# Side-chain swaps in a nanobody against 6-carboxytetrahydropterin synthase

The target is 6-carboxy-5,6,7,8-tetrahydropterin synthase from Chlorobiales.

Target sequence: MRKEPVKTELCLKFEFCASHSLSVREEPHEHLWRVSVSLSGEIQHGMIVNLPDVRQAFEAVLAPLRHSFLNENPILPSDAQATPTCETLSAFLFNAFDECLTKAFKPQNPTVQLGSVEVAICEPTGFEWGSVKRTRA

Starting nanobody, numbered sequentially along the chain: EVQLVESGGGLVQPGGSLRLSCTASGMIFEIILDGWYRQAPGNQRELAATIAGDGKTGYADSVKGRFTISRDKNTVYLQMNSLKPEDTAVYYCHLVFLTRSGAWKEYWGQGTQVTVSS

Here is the predicted structure of the unmutated complex.
């Protein structure tokens, strides 16, 4: 009996507070940043990856950004420090999450793949101004 | 398992100095970033100082020029000079590192009280 093909994505959501400035004369502004991550892969032993484990690992990727001034955060590459935006943060996080996923989780499930990372910028009260989604082509 | 042990806090007069230390023990393959965060009563926890695995540092504006972060192997230090009453807070050591398997992990210290009062 042939089973219908099914595509499965694991979606993870995070948020953190950090401040940034987009010009040297501008005072730093604090924002709430939201991060949405999608993973895909075949289900093995009932899961794509162990959700608590991958969530903990990705929280650790975000940890250096929390409560920091992004323009002076040494974990960020120079372009992200110069202009800490949804675009530059999503590029940094895509690479960091992809490396983490590849090294730590692909050995258990070689089919797992990072699909996308979306970074939204919000007011501290949570009102979302906009977002950038970086997707694997 | 990784454990972080902080020391060096205490009571000091305005203008005084303290040196905090934080020693990591356990299996650490590669340090990504160490940081010192602080939290005063009624406030959010804030990053005071950070040092990346490659030695690059970052500081909050409120401590720049007065605090110096450094690392010697598995111990990170925060030298705090010219202390002010507004520096009164619980200071937390924070470590982000890679395991041998390539996973990112983070750990927090238990916190050490710094009180600046005359």

The structures and the effect of every swap are inferred by computation rather than measured.

Step 1. What happens on changing lysine 105 to phenylalanine in the binder's CDR3? Result: the variant is predicted to bind worse, so the starting design remains the running best. Lys105 only brushes target Gln56 and Ala60, while the new ring rests against Gln56. A polar glutamine may offer too little in return for trading a charge for a greasy ring.

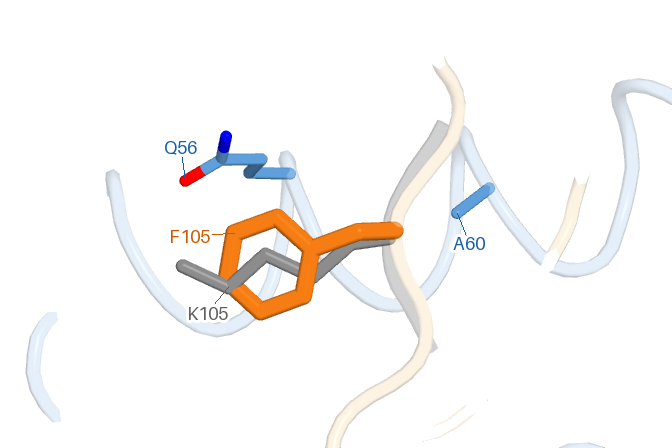
Lysine 105 to phenylalanine near target Gln56 and Ala60, with the old side chain gray, the new one orange and target residues blue. Only one of the repeated predictions is pictured each time, with dashes for its possible hydrogen bonds; the description keeps to bonds found in a majority of the models.

Step 2. How does leucine 33 to arginine in CDR1 fare? Result: it is expected to hurt badly and is dropped. Leu33 sits against target Pro64 and Ile75, whereas the arginine variant has no reliable placement on the target. That nonpolar patch probably cannot accommodate a long, charged side chain.

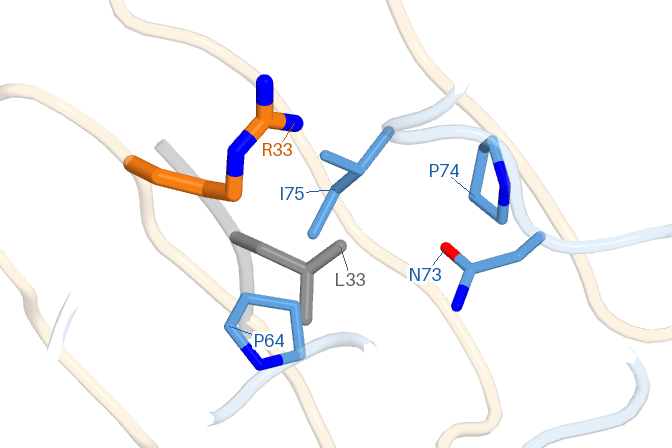
Leucine 33 to arginine near target Pro64 and Ile75.

Step 3. What about serine 101 to threonine with alanine 103 to glycine, both in CDR3? Result: predicted binding is worse, and neither is kept. Both original residues graze target Ala104, and Ser101 also grazes target Lys103. The variant's position is uncertain. Glycine may loosen the loop, but the two effects cannot be separated.

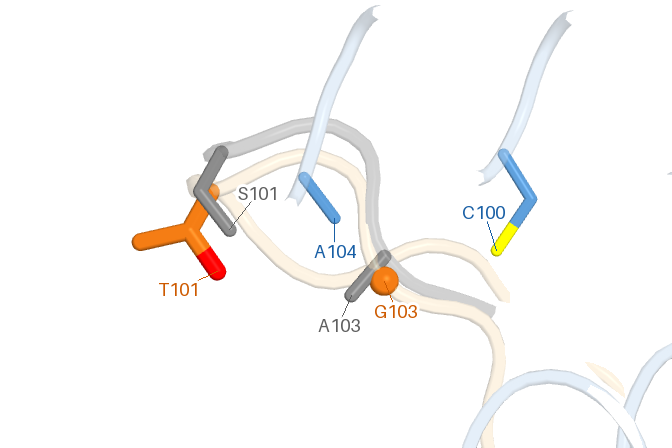
Serine 101 to threonine and alanine 103 to glycine near target Cys100 and Ala104.

Step 4. What comes of tryptophan 104 to phenylalanine plus glutamate 106 to leucine in CDR3? Result: the pair is predicted to bind far worse and is discarded. Trp104 covers Ala60, Val61 and Cys100 on the target's helices, and Glu106 lies against target Ala60 and Ala63. After the swaps, no dependable complex emerges. A smaller ring may underfill this nonpolar surface, though the leucine could also be responsible.

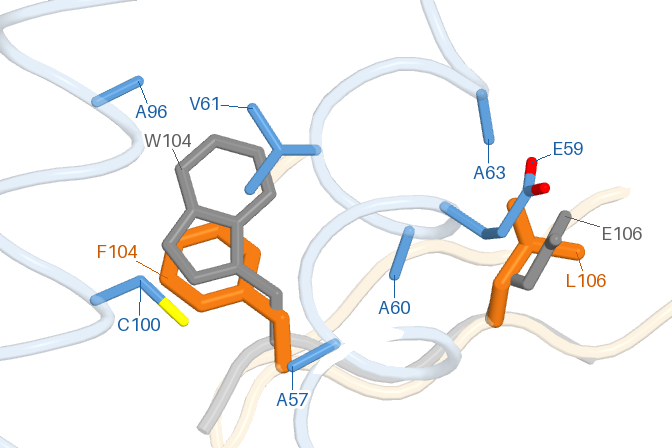
Tryptophan 104 to phenylalanine and glutamate 106 to leucine, overlaid on the earlier pose, near target Ala60, Val61, Ala63 and Cys100.

Step 5. How do phenylalanine 29 to histidine in CDR1 and lysine 56 to arginine in CDR2 do together? Result: they are expected to help, and both enter the running best. Lys56 merely skims target Pro74, but Arg56 lies against it and hydrogen-bonds to its backbone. Arginine's flat tip, rich in hydrogen-bond donors, suits both jobs. Position 29 has no consistent target contact before or after, so arginine is the likelier contributor, although it is not tested alone.

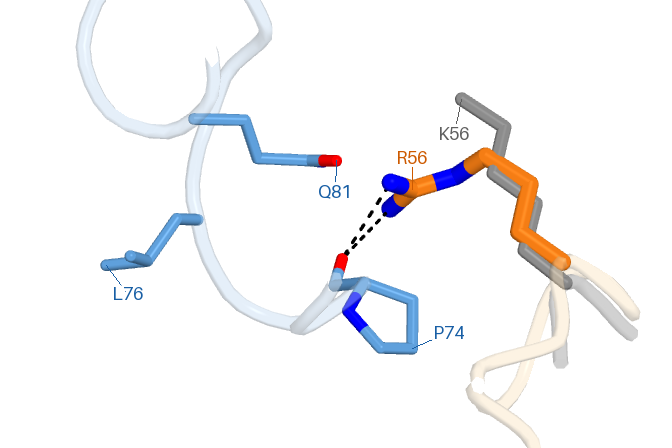
Lysine 56 to arginine near target Pro74, Leu76 and Gln81.

Step 6. What does tyrosine 59 to phenylalanine do in CDR2? Result: predicted binding is about the same, and tyrosine stays. Either ring makes only glancing contact with target Glu72, which suggests that the hydroxyl adds little.

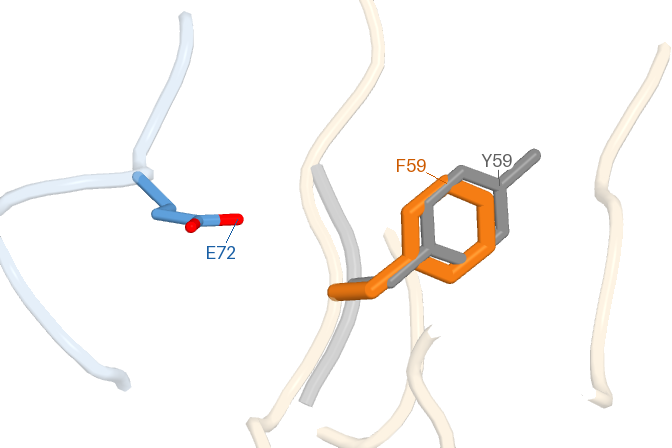
Tyrosine 59 to phenylalanine near target Glu72.

Step 7. And histidine 94 to isoleucine in CDR3? Result: it is expected to make little difference, so the running best is unchanged. His94 rests on target Ala63, which isoleucine hardly reaches. Elsewhere, binder Ile32 meets target Ile75, and binder Tyr37 gains contact with target Arg66 and a hydrogen bond to the backbone of Ala63. These gains may offset the loss.

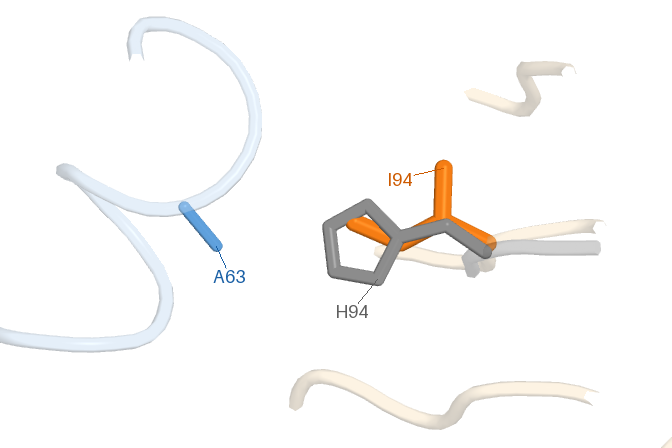
Histidine 94 to isoleucine near target Ala63.

Step 8. What follows from leucine 33 to phenylalanine in CDR1 with glutamate 106 to aspartate in CDR3? Result: this design is predicted to bind better, and both swaps carry forward. Phe33 keeps the contacts with target Pro64 and Ile75, and Asp106 keeps those with target Ala60 and Ala63. Binder Arg45, in the framework, adds a backbone hydrogen bond to target His67. Aromatic rings often sit well on proline, and a shorter acid may fit more neatly, but neither swap can claim the gain alone.

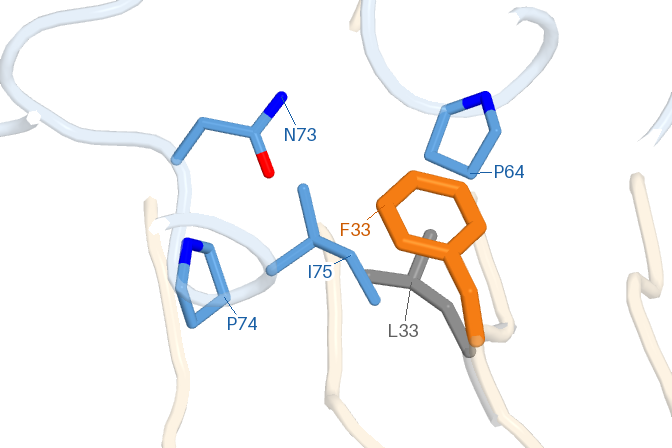
Leucine 33 to phenylalanine near target Pro64 and Ile75.

Step 9. How does the binder take glycine 58 to isoleucine in CDR2 with serine 101 to leucine in CDR3? Result: predicted binding is much worse, and both are left behind. Gly58 lightly touches target Glu72 and Pro74, as Ser101 does target Lys103 and Ala104. The variant cannot be placed with confidence, perhaps because one or both sites lack room for a bulky side chain.

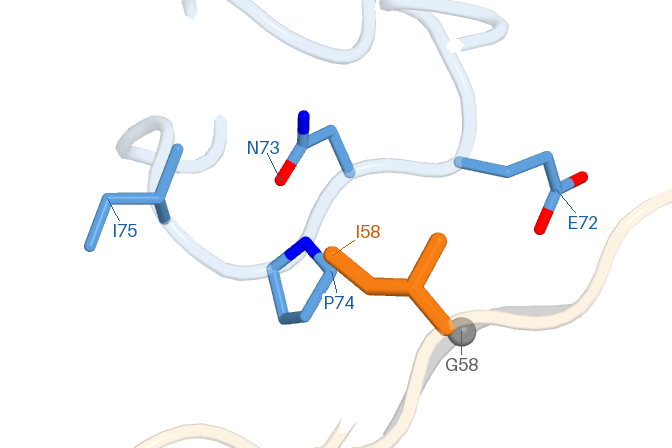
Glycine 58 to isoleucine, overlaid on the earlier pose, near target Glu72 and Pro74.

Step 10. What about tyrosine 59 to leucine in CDR2 alongside glycine 102 to aspartate in CDR3? Result: the pair is expected to hurt and is not kept. Leu59 grazes target Glu72 just as tyrosine does. Gly102 skims target Cys100, Lys103 and Ala104, while Asp102 presses against Lys103, and binder Trp104 gains contact with target Ala57. These contacts do not explain the decline.

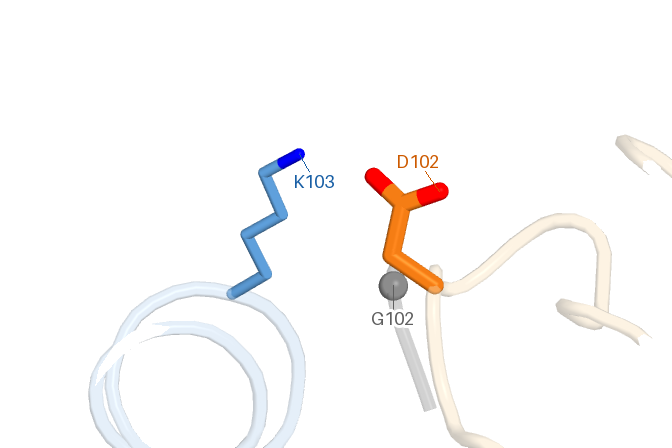
Glycine 102 to aspartate near target Lys103.

Step 11. What is the effect of leucine 98 to lysine in CDR3? Result: the variant is predicted to bind better and becomes the running best. Leu98 has no lasting contact with the target, whereas Lys98 forms a salt bridge with target Glu99, the probable source of the gain. Binder Ile32 also settles against target Ile75, and the backbones of binder Ser101 and target Ala104 form a hydrogen bond.

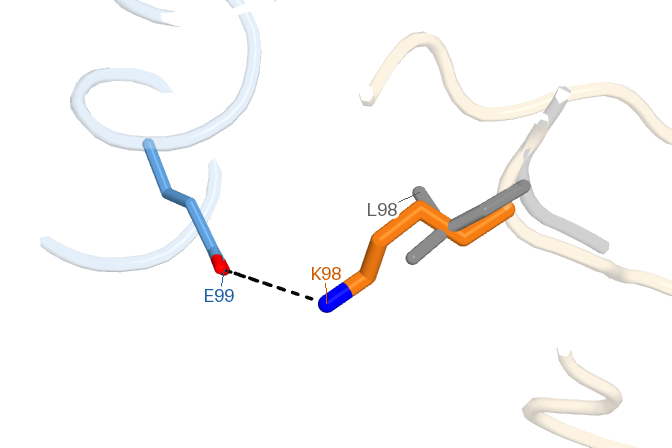
Leucine 98 to lysine near target Glu99.

Step 12. How does arginine 56 to tyrosine in CDR2 turn out? Result: it is expected to hurt severely, so arginine stays. Arg56 holds target Pro74 through both packing and a hydrogen bond to its backbone, and with tyrosine the binding arrangement becomes uncertain. Since designs with lysine or arginine both keep a defined interface, this site seems to prefer a flexible, positive side chain to a rigid ring.

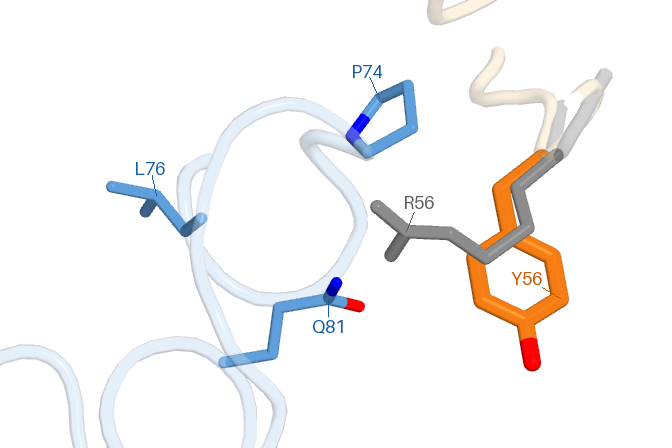
Arginine 56 to tyrosine near target Pro74, Leu76 and Gln81.

Step 13. What happens with phenylalanine 33 to glutamine in CDR1 and tryptophan 104 to isoleucine in CDR3? Result: binding is predicted to be far worse, and the running best stands. Phe33 covers target Pro64, and Trp104 covers target Ala60, Val61 and Cys100. Without the two rings, the binder finds no convincing position. Lost nonpolar packing is a plausible cause, though each swap's share is unknown.

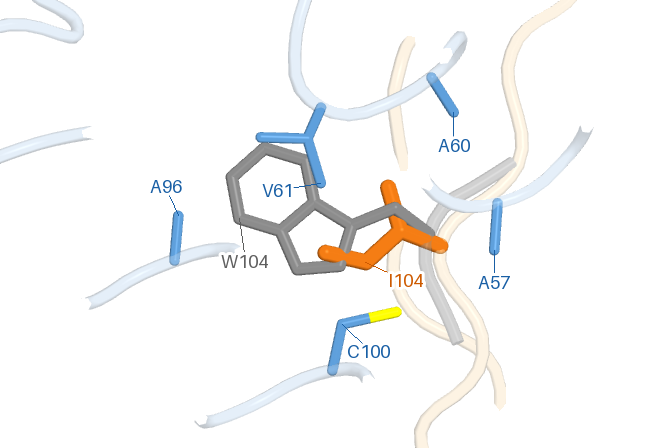
Tryptophan 104 to isoleucine, overlaid on the earlier pose, near target Ala60, Val61 and Cys100.

Step 14. What does alanine 103 to threonine do in CDR3? Result: it is expected to help and joins the running best. Ala103 brushes target Cys100 and Ala104, and Thr103 extends that light touch to target Ala57 and Phe105. The backbone hydrogen bond between binder Ser101 and target Ala104 is lost. Threonine may fill a shallow gap, but such faint contacts make this tentative.

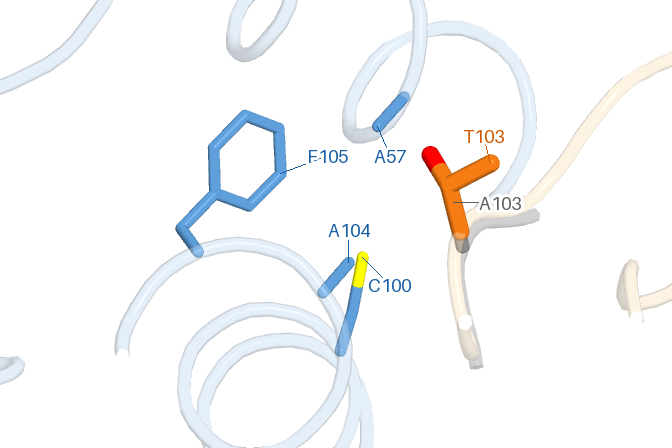
Alanine 103 to threonine near target Ala57, Cys100, Ala104 and Phe105.

Step 15. How does threonine 50 to tyrosine in CDR2 fare? Result: the design is predicted to bind worse, and threonine is retained. Thr50 rests on target Pro74. Tyr50 keeps that contact, reaches target Ser68 and Asn73, and hydrogen-bonds to the backbone of target Phe69. Binder Tyr37 also gains hydrogen bonds to the target backbone at Ala63 and Arg66. The added contacts leave the outcome unexplained, a reminder that more contact need not mean better predicted binding.

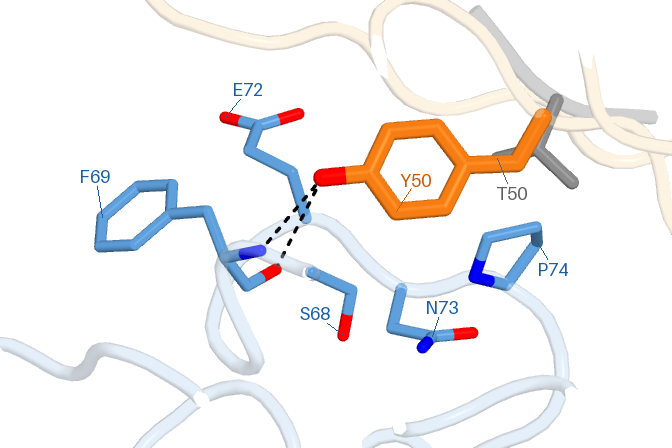
Threonine 50 to tyrosine near target Ser68, Phe69, Asn73 and Pro74.

Step 16. What comes of phenylalanine 33 to glutamate in CDR1 with serine 101 to threonine in CDR3? Result: the pair is expected to hurt greatly and is rejected. Phe33 lies on target Pro64 and Ser101 skims target Lys103 and Ala104, but the variant has no trustworthy placement. A charge on the nonpolar patch would echo step 2, although Thr101 also appears in the unfavorable pair of step 3.

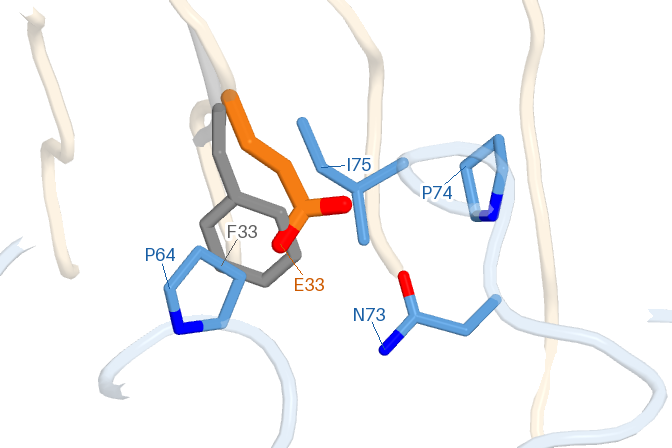
Phenylalanine 33 to glutamate, overlaid on the earlier pose, near target Pro64 and Ile75.

The best design overall comes from step 14 and is predicted to bind far better than the start, with a confidently modelled interface. Its new residues are His29, Phe33, Arg56, Lys98, Thr103 and Asp106.

Final sequence: EVQLVESGGGLVQPGGSLRLSCTASGMIHEIIFDGWYRQAPGNQRELAATIAGDGRTGYADSVKGRFTISRDKNTVYLQMNSLKPEDTAVYYCHLVFKTRSGTWKDYWGQGTQVTVSS

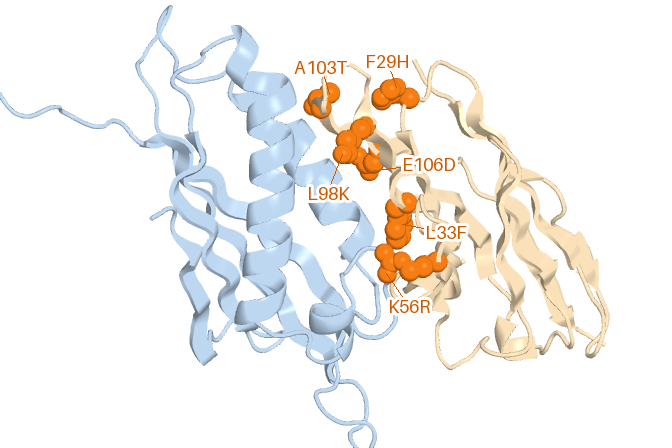
The whole final complex, with the target pale blue, the binder pale orange and side chains that differ from the start as orange spheres.

What does this target want from a binder? On its helices, the predictions favor nonpolar cover: binder Trp104 over target Ala60, Val61 and Cys100, and binder Phe33 and Val96 on target Pro64. Nearby, binder His94 and Asp106 meet target Ala63, and threonine is preferred to alanine at binder position 103. Long, positive side chains are favored at two binder sites, with Lys98 pairing with target Glu99 and Arg56 reaching the backbone of target Pro74.

The target's loop is also held by binder residues present from the start. In the framework, Tyr37, Arg45 and Leu47 gather around target His67, and Lys64 forms a salt bridge with target Glu72. The binder's small Thr50 and Ala52 sit on target Pro74, and its Ile32 on target Ile75.

The predictions argue against arginine at binder position 33, tyrosine at 50 or 56, and phenylalanine at 105. Less directly, because the swaps come in pairs, they discourage other polar residues at 33, smaller replacements for Trp104, and added bulk at Gly58, Ser101 or Gly102. Overall, they favor keeping aromatic rings on the nonpolar patches and placing positive charges where a target acid or backbone oxygen is within reach.